Designing a helical minibinder for ribosomal protein uL23

The target was uL23, a protein of the large ribosomal subunit, from a Candidatus Woesearchaeota archaeon. Its binding site combined helices, strands and loops, with hydrophobic side chains lying among charged ones and exposed backbone. All structures and binding effects described here were predicted; none came from measurement.

Target sequence: MNPYEILNFPKTTEKAIRIMDSENKLVFSVKRTAKKPEIKKAVETAFKVKVERVRTLITPQGEKKAYITLTKDTPAMDLASDLGIM

Starting binder, 93 residues: MPRTPAELARAMLDLARRYAERFGDFPEFEENVEEAAELAERGYPAALLAMLMTLMRIALEFARTGDPREAREFEREIRRLAREVRELYRRRR

Predicted complex (target, then binder):
Amino acid sequence: MNPYEILNFPKTTEKAIRIMDSENKLVFSVKRTAKKPEIKKAVETAFKVKVERVRTLITPQGEKKAYITLTKDTPAMDLASDLGIM
Amino acid sequence: MPRTPAELARAMLDLARRYAERFGDFPEFEENVEEAAELAERGYPAALLAMLMTLMRIALEFARTGDPREAREFEREIRRLAREVRELYRRRR
């Protein structure tokens, strides 16, 4: 499975970055048709993490955003140390 | 001497720009790179993580559609940047 057929890119706005840092969540733009189980699998595959919850919304511009809560055993900040594994 | 968060963010932008001519949809990456550098300097290193994830997205697309030798070179550069971020991130613990 290519997880980047589901995940477009992470959001790098100040709000999204604060959410990643403070709430242990990843914020991604995702394929408009992607469903929560597909997003969960894509993130777990791409980053070798466990996902606790996925929430999605559609922005007024028509973008689908996903808020991906990681388990407490997987600090979002530790992903930087593991990116070379991919 | 380790690079600062701002220097790393700029290096990531420069790397992404080498790919962007071949993968044409990174407006949010470029638009936010300077903000991401500022956020990393303010103690939000997640901005560098988000940039690295975007670079990996570019590299995977390039590996599917471009020259395999160039794709491997880009992945090596991303891995060097990731190691620098890891070292910077460790110092914040």

Binder helix 2 lay along the target's Phe9 to Arg18. Helix 3 ran from the target's Met77 past Pro10 to Tyr4, and helix 4 met the stretch from Met77 to Gly84. Each variant was built from the current lead, initially this starting design, and compared with it.

1. Swapping arginine 57 to glutamate and arginine 79 to tyrosine compromised predicted affinity. In helix 3, Arg57 had rested on the target's Tyr4 and hydrogen-bonded to the backbone of Leu7 and Asn8; in helix 4, Arg79 had bonded to the backbone of target Gly84. Arginine suits exposed carbonyl oxygens, which glutamate cannot donate to. The variant could not be placed reliably, however, and neither swap could be blamed alone.

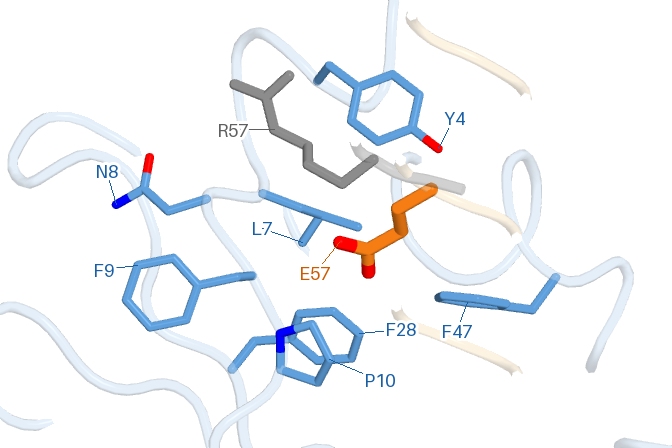
Arginine 57 to glutamate near target Tyr4, Leu7 and Asn8, with the old side chain gray, the new one orange and target residues blue. In every panel, a dashed line is a polar contact in that particular model; the text follows the consensus of the predictions, so the two can differ.

2. The consequence of swapping methionine 56 to glutamine was stronger predicted binding. Met56, in helix 3, had only grazed the target's Tyr4, whereas Gln56 settled against target Leu83. A side chain with a nonpolar stem and a polar tip may suit this spot beside the target's terminal loop. This variant became the lead.

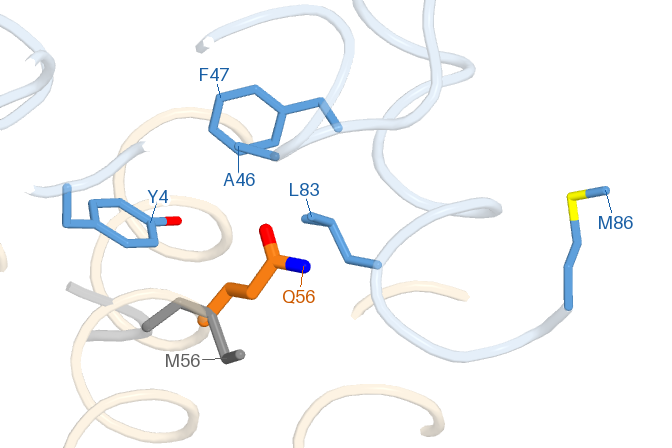
Methionine 56 to glutamine, with target Tyr4, Leu83 and Met86.

3. With leucine 39 changed to glutamate and arginine 57 to glutamine, the binder was expected to grip far more loosely than the current lead. Leu39, in helix 2, had covered the target's Glu14 and Ile17, so glutamate there risked repelling one and poorly covering the other. Glutamine also lacks the reach and charge that Arg57 had brought to target Tyr4 and Asn8. With no dependable model of the complex, both explanations remained inferences.

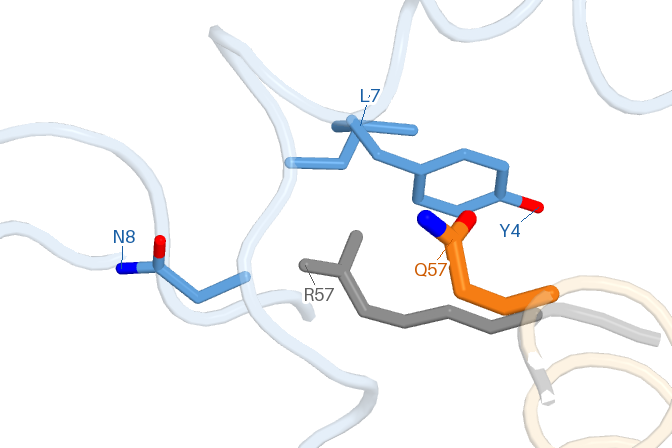
Arginine 57 to glutamine, overlaid on the earlier design's pose, with target Tyr4, Leu7 and Asn8.

4. The variant with leucine 49 to isoleucine and phenylalanine 74 to leucine showed essentially unchanged predicted binding. In helix 3, Ile49 kept the target's Met77 and Leu79 and traded Ala76 for Met20 and Ala80, so this hydrophobic patch apparently accepted either isomer. Position 74, in helix 4, made no lasting target contact either way. Neither swap was kept.

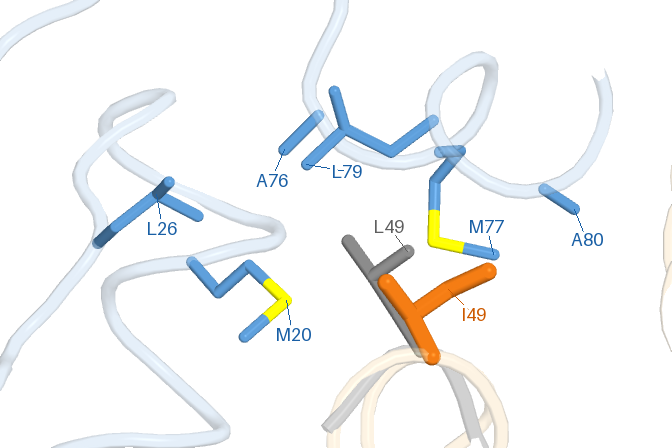
Leucine 49 to isoleucine, with target Met20, Met77, Leu79 and Ala80.

5. In silico, swapping alanine 46 to glutamine and glutamine 56 to leucine sent affinity far below the current lead's. Ala46, early in helix 3, had sat against the target's Met20 and Asp21, where a longer side chain might not fit. Leu56 also removed the polar tip of the residue lying on target Leu83. No reliable binding arrangement emerged to distinguish these possibilities.

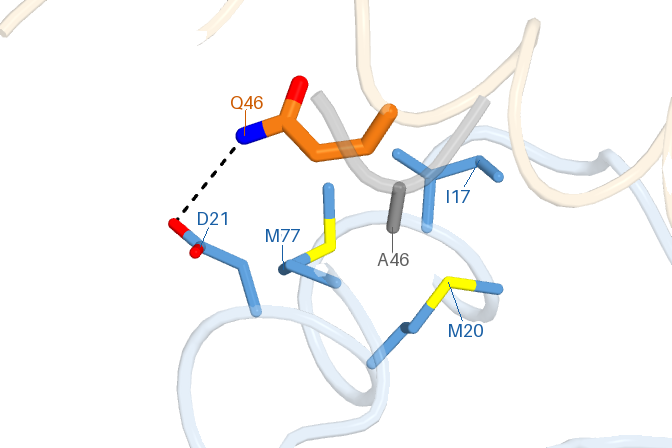
Alanine 46 to glutamine, with target Ile17, Met20, Asp21 and Met77.

6. Changing methionine 53 to leucine and alanine 82 to lysine lowered predicted affinity. From the middle of helix 3, Met53 had reached the target's Pro10, Leu26, Phe28 and Phe47. Leu53 gained Leu83 but lost Leu26 and Phe28, suggesting that a shorter, branched chain filled this pocket less well. In helix 4, Lys82 leaned on target Ala80 and Leu83, while nearby Arg79 stopped packing against target Gly84.

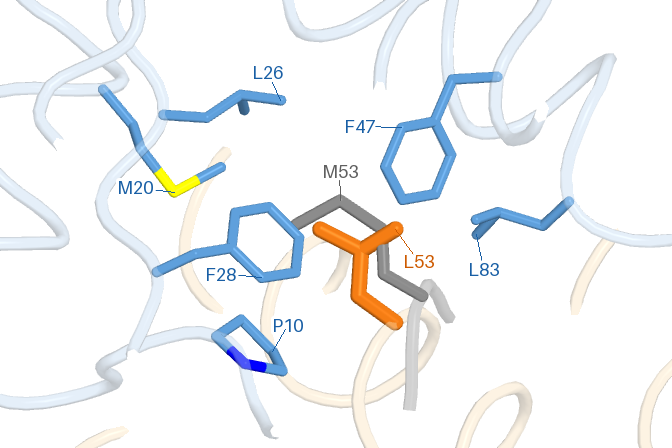
Methionine 53 to leucine, with target Pro10, Leu26, Phe28 and Phe47.

7. Swapping arginine 42 to histidine and alanine 82 to proline resulted in weaker predicted binding. At the end of helix 2, Arg42 had formed a salt bridge with the target's Glu14, which the shorter, mostly neutral histidine did not replace. Pro82 touched target Leu83 and Gly84, but proline can distort a helix, and Arg79 again lost its packing on Gly84. Either swap could have been responsible.

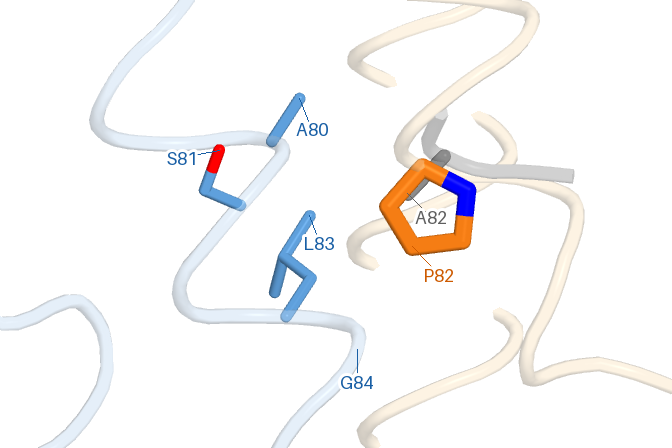
Alanine 82 to proline, with target Ala80, Leu83 and Gly84.

8. Once alanine 36 became glycine and leucine 60 became glutamate, the binder was predicted to grip more tightly than the current lead. Gly36 largely gave up alanine's contact with the target's Thr12, and Glu60, in helix 3, lay on target Tyr4 as leucine had. New contacts appeared elsewhere: binder Phe29 met target Phe9, Asn32 bonded to the backbone of target Pro10, and Tyr44 met target Glu14. Losing a methyl group may have let helix 2 settle closer, though that was not tested alone. Both swaps were carried forward.

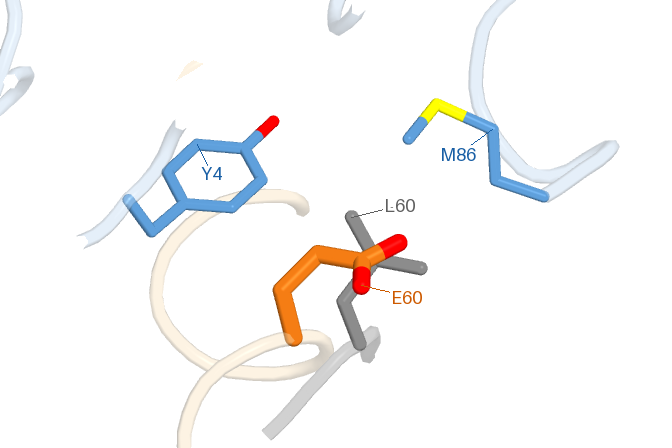
Leucine 60 to glutamate, with target Tyr4 and Met86.

9. The variant with glutamate 35 to histidine and arginine 57 to leucine showed reduced binding in the prediction. In helix 2, Glu35 had hydrogen-bonded to the target's Thr12; His35 bonded to that residue's backbone and touched Thr13. Leu57 lay against target Tyr4 and Phe47 and bonded to Tyr4 through its own backbone, but arginine's bonds to the Leu7 and Asn8 backbone were gone. The added hydrophobic contact perhaps did not repay that loss.

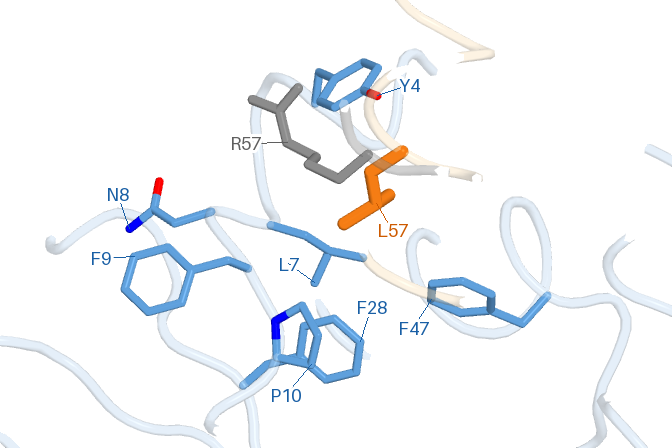
Arginine 57 to leucine, with target Tyr4, Leu7, Asn8 and Phe47.

10. Computed affinity improved over the current lead with threonine 54 to valine and arginine 86 to lysine. Val54, in helix 3, stayed on the target's Pro10, offering the nonpolar ring a methyl in place of a hydroxyl. Lys86, in helix 4, stayed on target Ser81. Binder Phe26 gained target Asn8 and Phe9, yet polar links to target Thr12 and Glu14 lapsed, so the contacts did not clearly explain the gain. This became the lead.

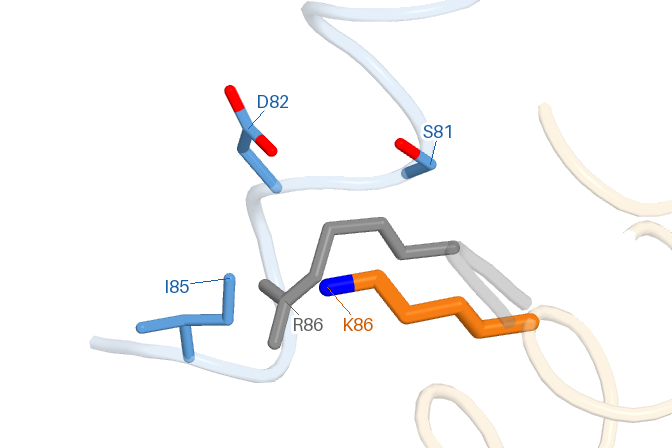
Arginine 86 to lysine, with target Ser81, Asp82 and Ile85.

11. The swaps asparagine 32 to leucine and leucine 49 to isoleucine boosted predicted affinity. In helix 2, Asn32 had hydrogen-bonded to the target's Pro10 and Thr12. Leu32 kept only a bond from its backbone to Thr12 and laid a hydrophobic side chain on Phe9. Ile49 contacted target Met20, Leu79 and Ala80, and the links from Glu35 to target Thr12 and from Arg42 and Tyr44 to target Glu14 returned. Ile49 had appeared neutral in variant 4, which hinted at Leu32 as the cause without isolating it. Both were retained.

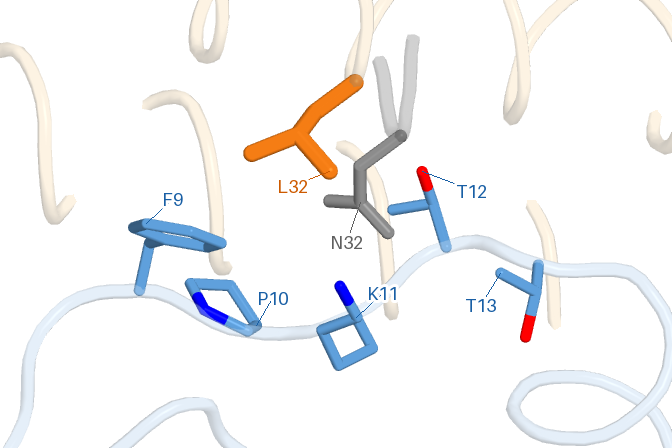
Asparagine 32 to leucine, with target Phe9, Pro10 and Thr12.

12. Glutamate 35 to aspartate together with alanine 47 to leucine led to much weaker predicted binding. Asp35, a methylene shorter, no longer reached the target's Thr12. Leu47, in helix 3, touched target Ile17 as alanine had, but its bulk may have crowded its neighbors: Leu39 lost Ile17, and Tyr44 lost its bond to target Glu14. The backbone bond from Leu32 to Thr12 also disappeared.

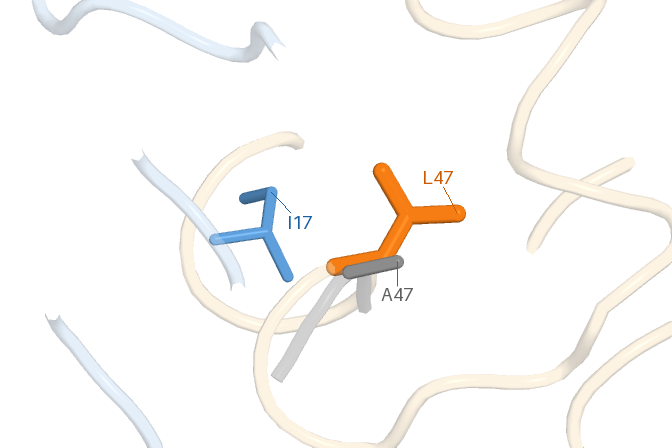
Alanine 47 to leucine, with target Ile17.

13. After glutamate 75 was swapped to arginine and tyrosine 89 to leucine, the modelled grip was tighter than the current lead's. Both lay in helix 4. Glu75 had made no lasting contact, whereas the longer Arg75 reached the target's last residue, Met86. Leu89 preserved tyrosine's contact with target Met77, so an aromatic ring seemed unnecessary there. Binder Tyr44 also gained target Arg18. The pair passed into the lead.

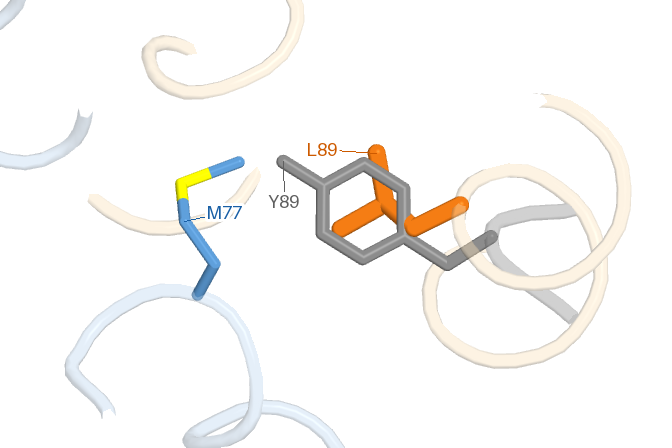
Tyrosine 89 to leucine, with target Met77.

14. The variant with glutamate 21 to arginine and arginine 57 to lysine showed poorer predicted binding. Position 21, in helix 1, stayed clear of the target. Lys57 kept the positive charge and bonded to the backbone of target Tyr4, Leu7 and Asn8, so missing hydrogen bonds were not the explanation. A slight repositioning may have mattered, since binder Tyr44 and Ala50 both lost target Ile17, and Ile49 exchanged target Ala80 for Met77.

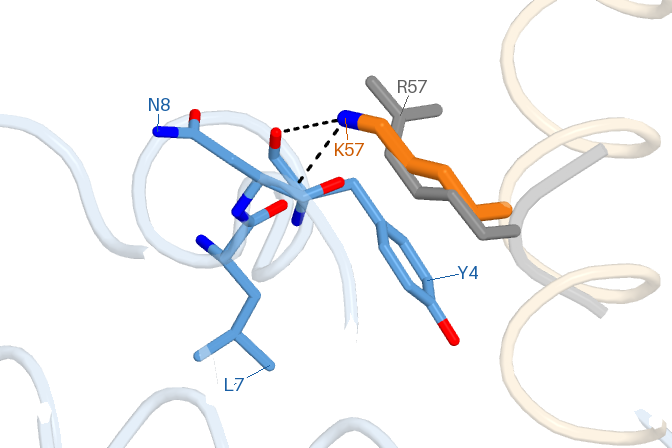
Arginine 57 to lysine, with target Tyr4, Leu7 and Asn8.

15. In silico, affinity declined with phenylalanine 29 to leucine and arginine 57 to lysine. Leu29, in helix 2, touched the target's Phe9, which Phe29 had not steadily done in the current lead. Lys57 bonded to the target's Leu7 and Asn8 backbone but left Tyr4, and Tyr44 again lost target Ile17. A repeated decline beside a different partner swap suggested that arginine's broad, flat tip mattered beyond its charge.

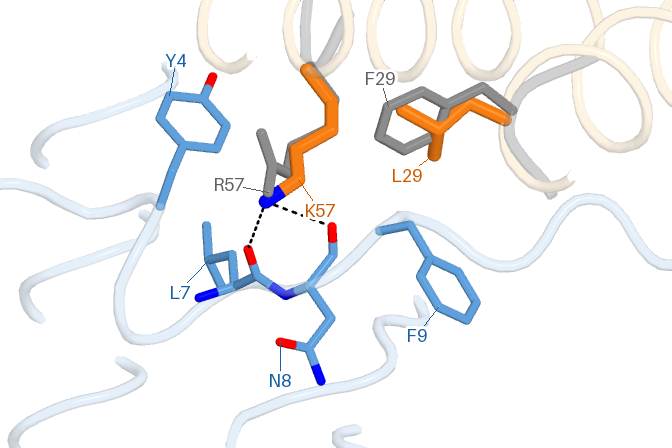
Arginine 57 to lysine and phenylalanine 29 to leucine, with target Tyr4, Leu7, Asn8 and Phe9.

16. Swapping arginine 10 to glutamate and aspartate 25 to glycine left predicted affinity about the same. Neither position, one in helix 1 and the other in the following loop, engaged the target before or after, which probably explained the tolerance. The lead was unchanged.

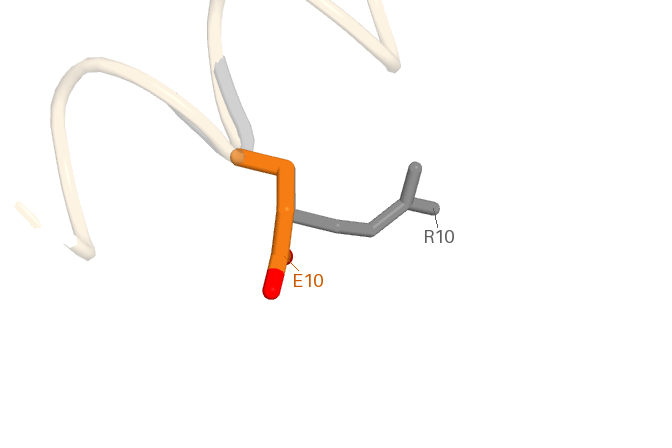
Arginine 10 to glutamate, with no target residue close enough to be drawn.

The best design was variant 13, predicted to bind far better than the start, with a confidently modelled interface. It carried Leu32, Gly36, Ile49, Val54, Gln56, Glu60, Arg75, Lys86 and Leu89.

Final sequence: MPRTPAELARAMLDLARRYAERFGDFPEFEELVEEGAELAERGYPAALIAMLMVLQRIAEEFARTGDPREAREFRREIRRLAREVKELLRRRR

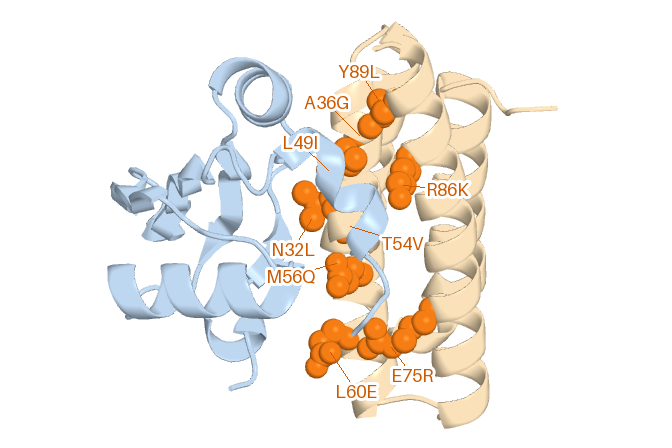
The final complex, with the target pale blue, the binder pale orange and side chains that differ from the start as orange spheres.

The predictions favored a hydrophobic center on helix 3: methionine at 53 for the target's Pro10, Leu26, Phe28 and Phe47, valine at 54 on Pro10, and isoleucine or leucine at 49 near Leu79 and Ala80. Alanines at 46 and 47 suited the close approach to target Met20 and Ile17. On the flanks, the favored design placed Leu32 on target Phe9, Leu39 on Ile17 and Leu89 on Met77.

Around that center, the predictions favored polar side chains with reach: Arg57 for the target's Tyr4 and Asn8 backbone, Glu35 for Thr12, Arg42 and Tyr44 for Glu14, Arg79 for Gly84, and Gln56 and Arg75 near Met86. They argued against replacing Arg57, even with lysine, enlarging residues 46, 47 or 82, shortening 35, 42 or 53, and putting an acid at 39. Only Gln56 was tested alone, so the other preferences were inferences from paired swaps and modelled contacts.